# Nanobody changes at a glutaredoxin interface

The starting design is a 122-residue nanobody that sits across strands and loops of its target, glutaredoxin.

Target sequence: MENSQLRAKIYGIPEDVYRCAGCAAVKEIFDEFKIPYEFIDVIYMAGDVQYNYKAIEEAAKASGVFPSKRVNYPVVILGGVYYPNLRTIKERLGELGYDIDSLD

Starting design: EVQLVESGGGLVQAGGSLRLFCAASGFPFKDRVMAWLRQAPGKRREWVAMIGLRGKTKYADSVKDRFTISRDNAKNTVSLQMNSLKPEDTAIYFCAAIEVEAPDPLKIKYHWGQGTQVTVSS

Backbone model:
């Protein structure tokens, strides 16, 4: 992944379906630093509330729990690398020169 | 205990309107996706409409533009306004609350009411 085009992928739960504080927190950080990201719904409303099984399997593999489907959402891939929590995401962004102390 | 009580059903002429209500108790209502489903005689229960935590709505194609789902988080109620009713809308209508029980792993659980009969005569 080229550093000039840092981007992220978030496997998470849409806020209209579930109150996912971790999903909201990560989106807020990436929005603040203008880091483009793709948000992949692991469940969705489509005439029913349904599992996105492909997304769940991808999240399980990326977070290292596969073949288990017991995934701790959100699963965040930043610059192609999995980070298990908000602290490690912030640490990595600080290493890359982002002003993490400006977050509040 | 989760309780969902539907009301407002009845007999109505084709082309008419009816408004269903669902009173909810025993759970944090504002944190649940709410839905209406229906079951006609001899048929499987089908989704009619759903409304998310922040008010996003989805409708079955057969009722789109005729039915409107809404929620009142202050009163713990969900309603279904049904306009331009057709005989094929005849069914028992059920209110449902949908819980994401365990996001790790994700587990979706449904709670159902007892239903209210809607009959549309030609």

CDR1 and CDR2 meet the target's E15–R19 loop, where binder D31 forms a salt bridge with target R19. CDR3 lies along target V49 and Y51 and reaches the loop around target V71. Numbering is sequential along each chain, not by an antibody scheme. All structures and binding outcomes here are computational estimates, and none has been measured.

## CDR3 and the target's strands

A change is made in CDR3: D104P, replacing an aspartate that hydrogen-bonds to the backbone of target V71. The predicted outcome for binding is an improvement. Proline rests against target R70, V71 and N72, and its backbone hydrogen-bonds to R70. Its ring may hold CDR3 in a shape that suits this loop. D104P joins the parent sequence, the best design so far.

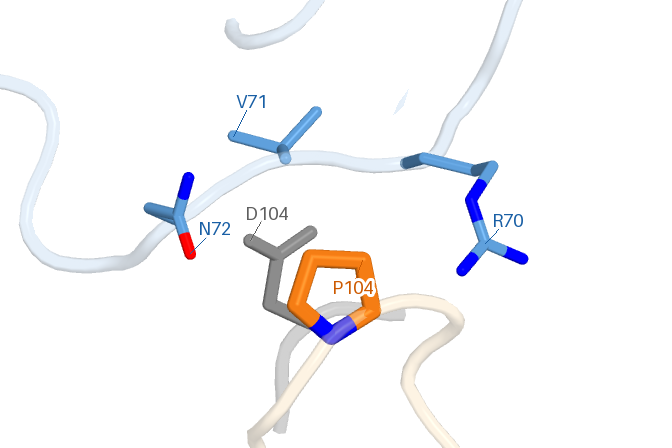
D104P beside target R70, V71 and N72, with the old side chain gray, the new one orange and target residues blue. Here and below, any dashes link polar atoms that lie close in one sampled model; the description keeps to bonds found in a majority of the models.

I108N and Y110I come together. Binder I108 contacts target I43, V49, Q50 and Y51, while Y110 hydrogen-bonds to the backbone of target V49. The variant is dropped, as it is predicted to bind far worse. No reliable bound arrangement emerges. A polar asparagine may suit this largely hydrophobic patch poorly, though neither change is tested alone.

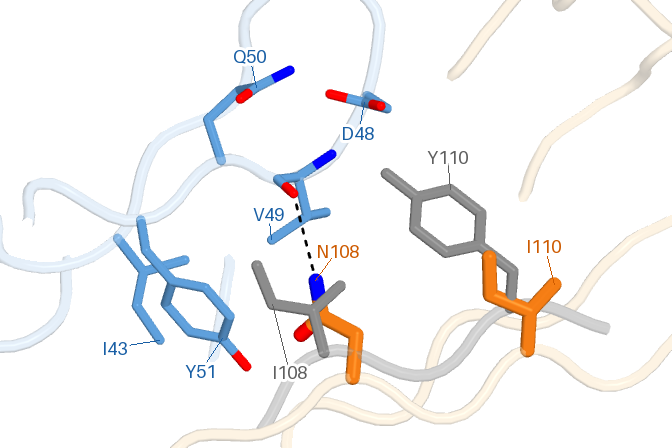
I108N and Y110I with target I43 and D48–Y51.

V33I alters a CDR1 valine touching target V17 and V49, and Y110R replaces the tyrosine bonded to that V49 backbone. With both in place, the binder is predicted to outperform the parent sequence. I33 also reaches target M45, while R110 keeps the backbone bond and adds a salt bridge to target D48. Fuller packing, charge pairing or both could be responsible. Both changes carry forward.

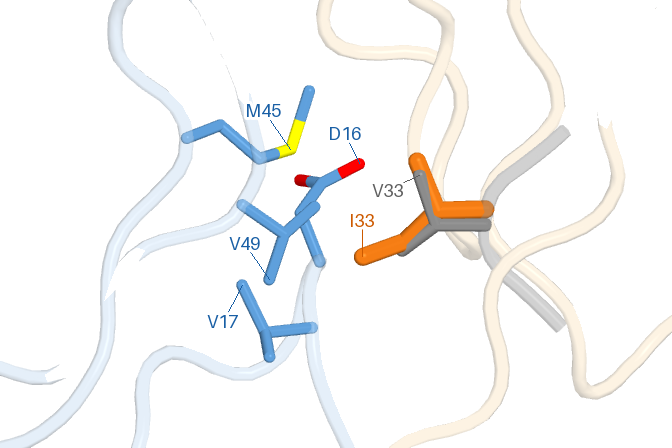
V33I with target D16, V17, M45 and V49.

## CDR2 and its neighbors at the interface

G52I replaces a CDR2 glycine that grazes target D16 and M45, and I108W replaces the isoleucine lying across the target's strands. Against the parent sequence, the pair sharply lowers predicted affinity. The binder cannot be placed with confidence, perhaps because added bulk crowds one or both sites.

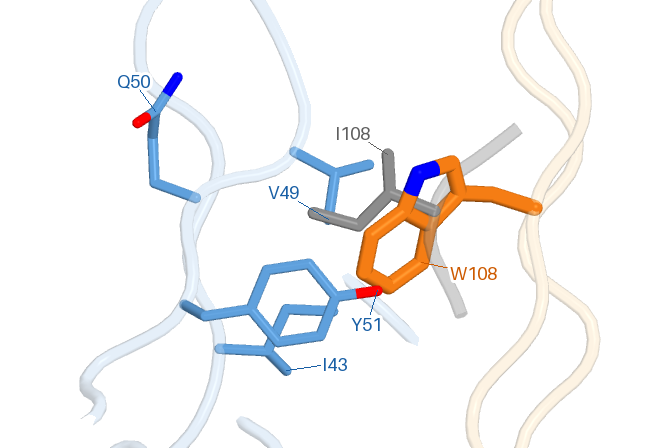
I108W with target I43, V49, Q50 and Y51.

G52R changes only that glycine, at the edge of target D16 and M45. The prediction is a probable impairment. Arginine contacts both and forms a salt bridge with D16, but binder L53 loses a backbone hydrogen bond to that aspartate, and binder I33 leaves target V49. The new side chain seems to displace its neighbors.

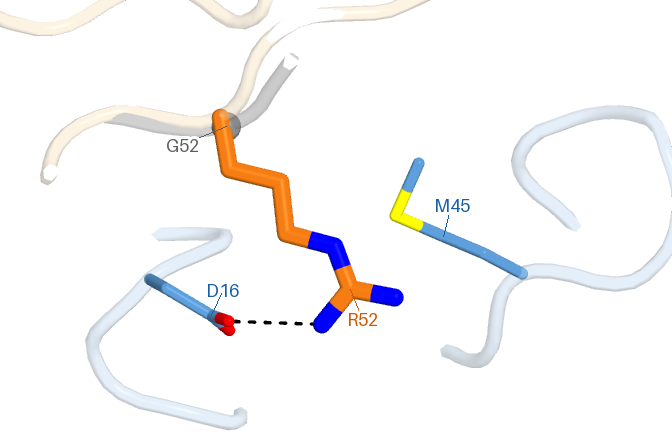
G52R with target D16 and M45.

Once G52E is introduced at the same lightly contacting glycine, the modelled interaction weakens. Glutamate meets target D16 and M45, bringing like charges together, and binder L53 and R54 lose backbone bonds to D16. Since both charges fare poorly here, limited room is a likelier cause than repulsion alone.

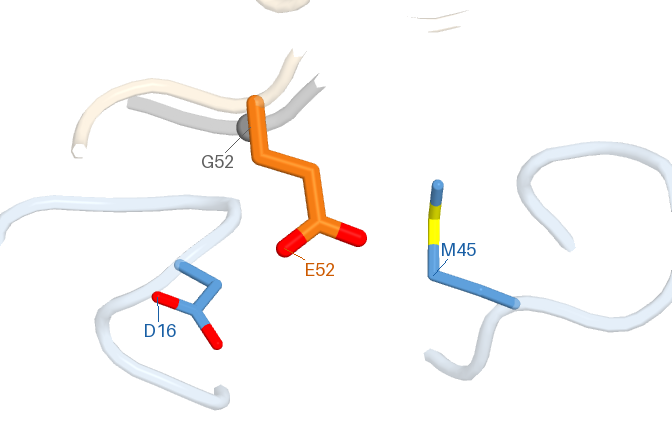
G52E with target D16 and M45.

## Around target D48 and the E15–R19 loop

Two changes are made in CDR3: K107F, at a lysine that skims target Y51, and R110Y, at the arginine paired with target D48. The predicted outcome is a decline. F107 stays peripheral, while Y110 makes neither the salt bridge nor the bond to the target's V49 backbone. These losses probably matter, although the lysine's replacement could contribute.

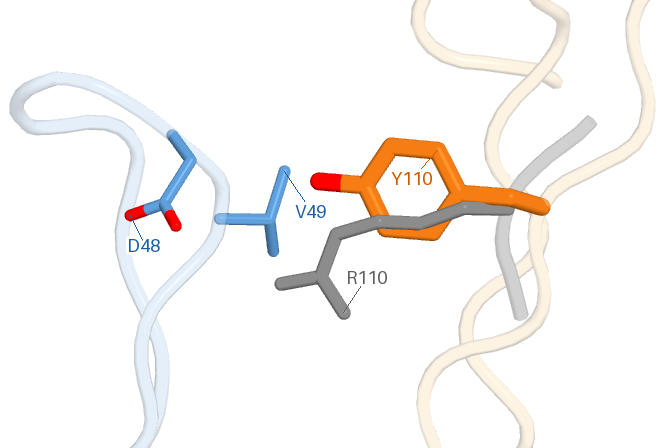
R110Y with target D48 and V49.

L53F changes the CDR2 leucine nestled against target D16 through R19. This variant is predicted to bind worse and is dropped. Phenylalanine reaches target E15 too and keeps the backbone-to-backbone bond with D16, but loses another hydrogen bond to that residue. The rigid ring may fit the loop less well despite its reach.

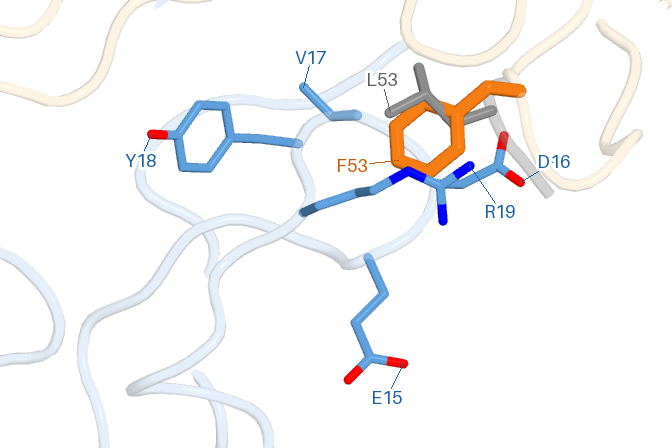
L53F with target E15–R19.

R54H replaces an arginine that pairs with target E15 but lies near the like-charged target R19, and K107L replaces the lysine skimming target Y51. With these in place, the binder roughly matches the parent sequence in predicted binding, so neither is kept. Histidine trades the salt bridge for a hydrogen bond to R19, possibly an even exchange. L107 makes little contact.

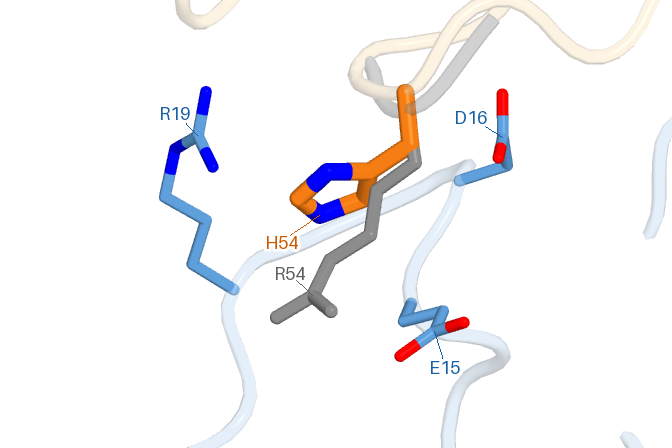
R54H with target E15, D16 and R19.

## The CDR3 tip and the flanking loops

L106I alters a leucine that touches target Y51 and bonds to it through the backbone. Predicted affinity stays near the parent baseline, and leucine remains. Isoleucine adds contacts with target I13 and Y73, but binder I108 loses its backbone bond to Y51, which may offset them.

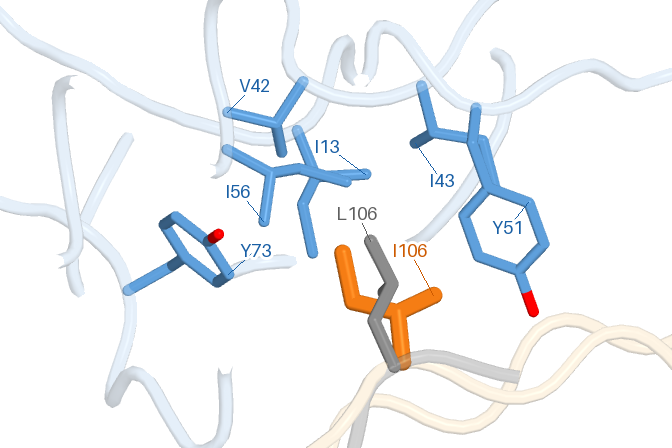
L106I with target residues including I13, Y51 and Y73.

K56R changes a CDR2 lysine contacting target D16, and P104M changes the proline against target R70–N72. The computed result is a probable impairment. R56 preserves the lysine's contacts, whereas M104 touches only R70 and loses its backbone bond. That suggests position 104 as the cause without isolating it.

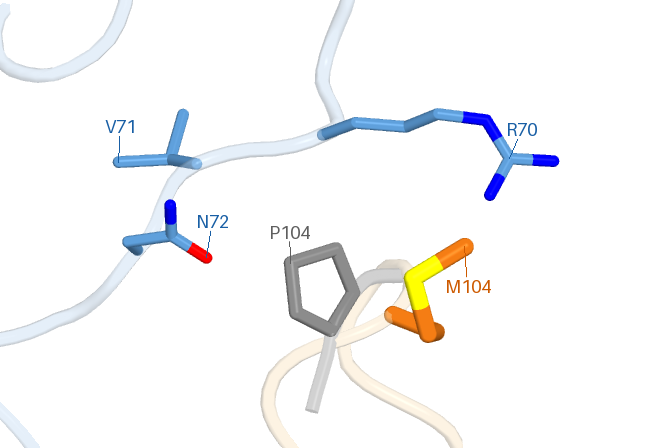
P104M with target R70, V71 and N72.

K30W replaces a CDR1 lysine whose backbone bonds to target R19 while their positive charges sit close. Once it is introduced, the predicted interaction persists essentially unaltered, and lysine stays. Tryptophan keeps the bond and removes the like charge, suggesting that the backbone matters most here.

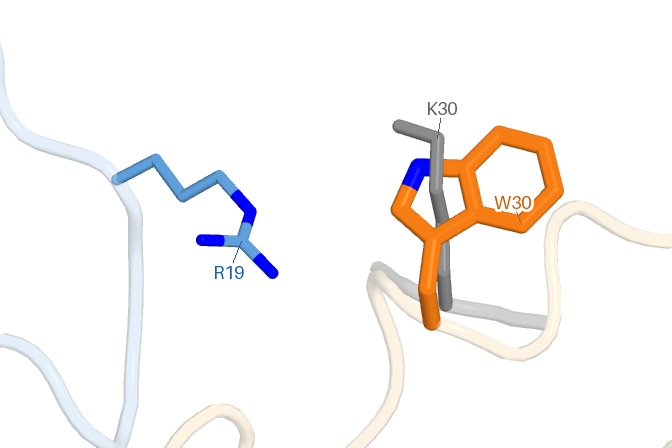
K30W with target R19.

Next come R54P, at the arginine paired with target E15, and V100L, at a CDR3 valine touching target V17 and I43. The predicted outcome is a steep decline. No dependable complex is available to inspect. Proline could distort the CDR2 backbone, or leucine could overfill the valine's space.

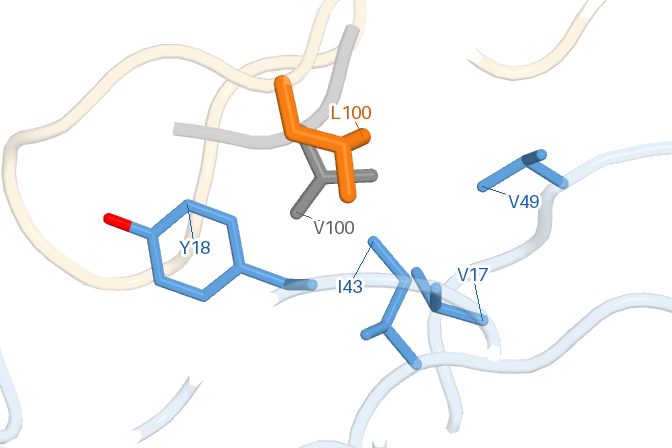
V100L with target V17, Y18, I43 and V49.

I51Y changes a CDR2 isoleucine that brushes target M45, and A102V changes a CDR3 alanine against target Y18. The variant is dropped, with far worse predicted binding. V102 adds target I13, while Y51 finds no consistent partner. Binder K30, L53 and R54 lose backbone bonds to the target's E15–R19 loop, so extra bulk may be shifting the binder's loops.

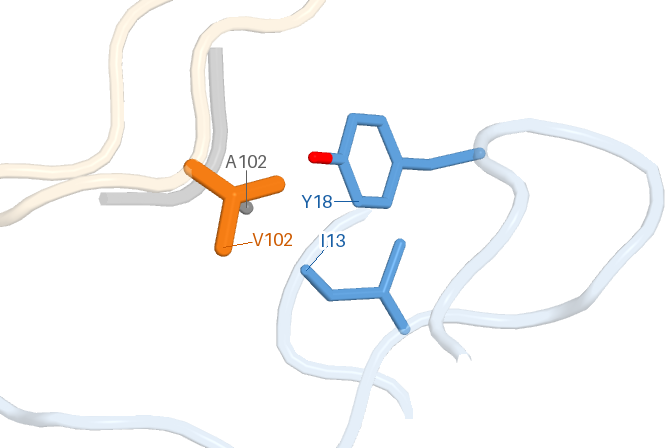
A102V with target I13 and Y18.

P104L and L106V replace the proline against target R70–N72 and the leucine on target Y51. With both in place, the binder is predicted to underperform the parent sequence. L104 reaches target Y73 but loses the backbone bond to R70. V106 retains its contacts, although binder I108 loses its bond to Y51. CDR3 may sit less well without the proline or with the shorter valine.

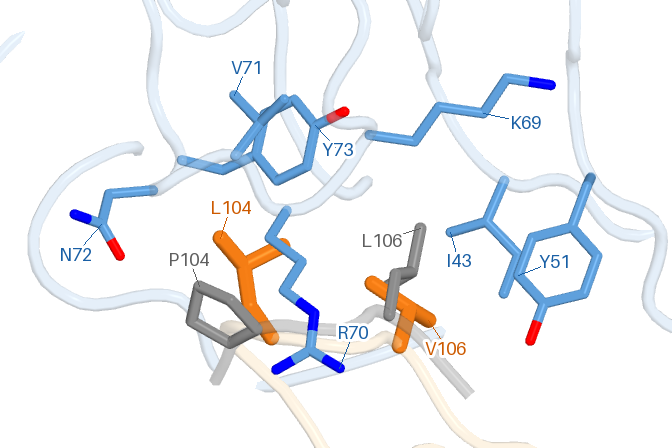
P104L and L106V with target I43, Y51 and K69–Y73.

## Around target E15, M45 and R70

R54V replaces the arginine near target E15 and R19, and K58L replaces a CDR2 lysine lying on target M45. Relative to the parent sequence, the pair raises predicted affinity and is kept. V54 gives up the salt bridge but still touches target E15 and D16, and L58 stays on M45. Leucine may suit the nonpolar methionine better. Relief of repulsion near R19 could also help, though the design containing R54H removes that repulsion without a net gain.

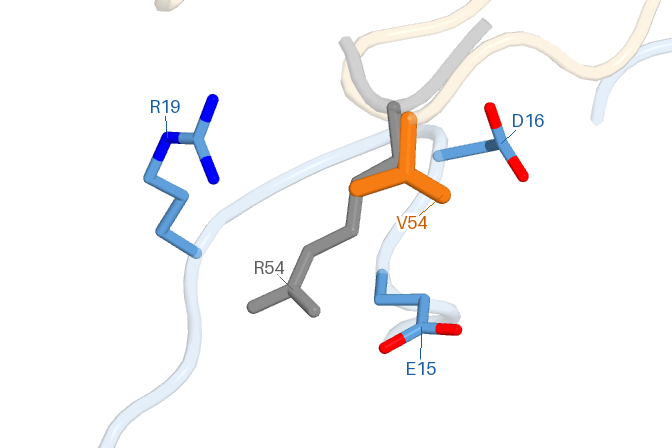
R54V with target E15, D16 and R19.

P105E changes a CDR3 proline in marginal contact with target R70. The prediction is a probable improvement, and the change is kept. Glutamate forms a salt bridge with R70, and binder P103 settles against target I13, Y18 and Y73. These gains appear to outweigh losing binder P104's backbone bond to R70 and binder L106's contact with target I43.

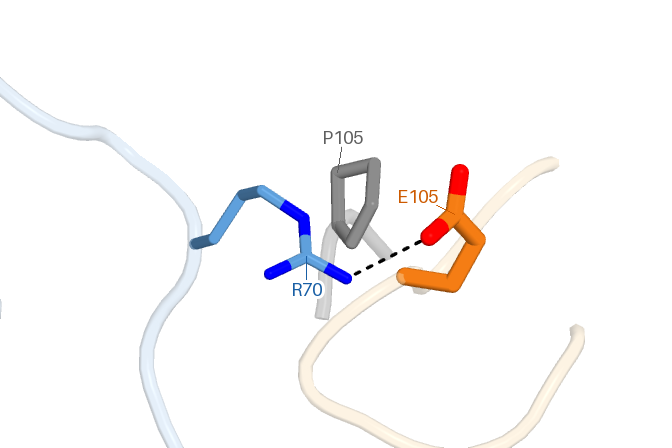
P105E with target R70.

## The whole interface

The best design carries V33I, R54V, K58L, D104P, P105E and Y110R. Its interface is modelled with confidence, and it is predicted to bind far better than the starting design.

Final sequence: EVQLVESGGGLVQAGGSLRLFCAASGFPFKDRIMAWLRQAPGKRREWVAMIGLVGKTLYADSVKDRFTISRDNAKNTVSLQMNSLKPEDTAIYFCAAIEVEAPPELKIKRHWGQGTQVTVSS

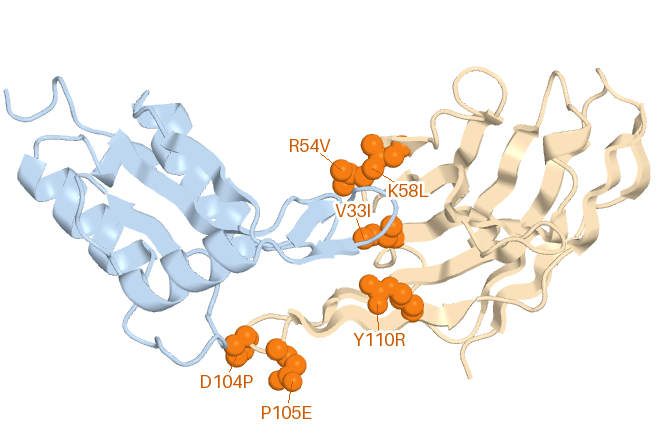
The final complex, with the target pale blue, the binder pale orange and side chains that differ from the start as orange spheres.

The predictions favor aliphatic side chains of moderate size at binder positions 33, 58, 100, 106 and 108, covering target V17, I43, M45, V49 and Y51. They favor proline at binder position 104, glutamate at 105 facing target R70, and arginine at 110 facing target D48. In CDR2, they favor G52 and L53, with the surrounding backbone bonds to target D16 intact, while position 54 does not need a charge.

They argue against larger residues at binder position 52 and phenylalanine at 53. Less certainly, because the changes come in pairs, they also disfavor replacing P104, putting asparagine or tryptophan at 108, and the combinations R54P with V100L and I51Y with A102V. Along the target's E15–R19 loop in particular, they favor preserving backbone hydrogen bonds over adding side-chain contacts.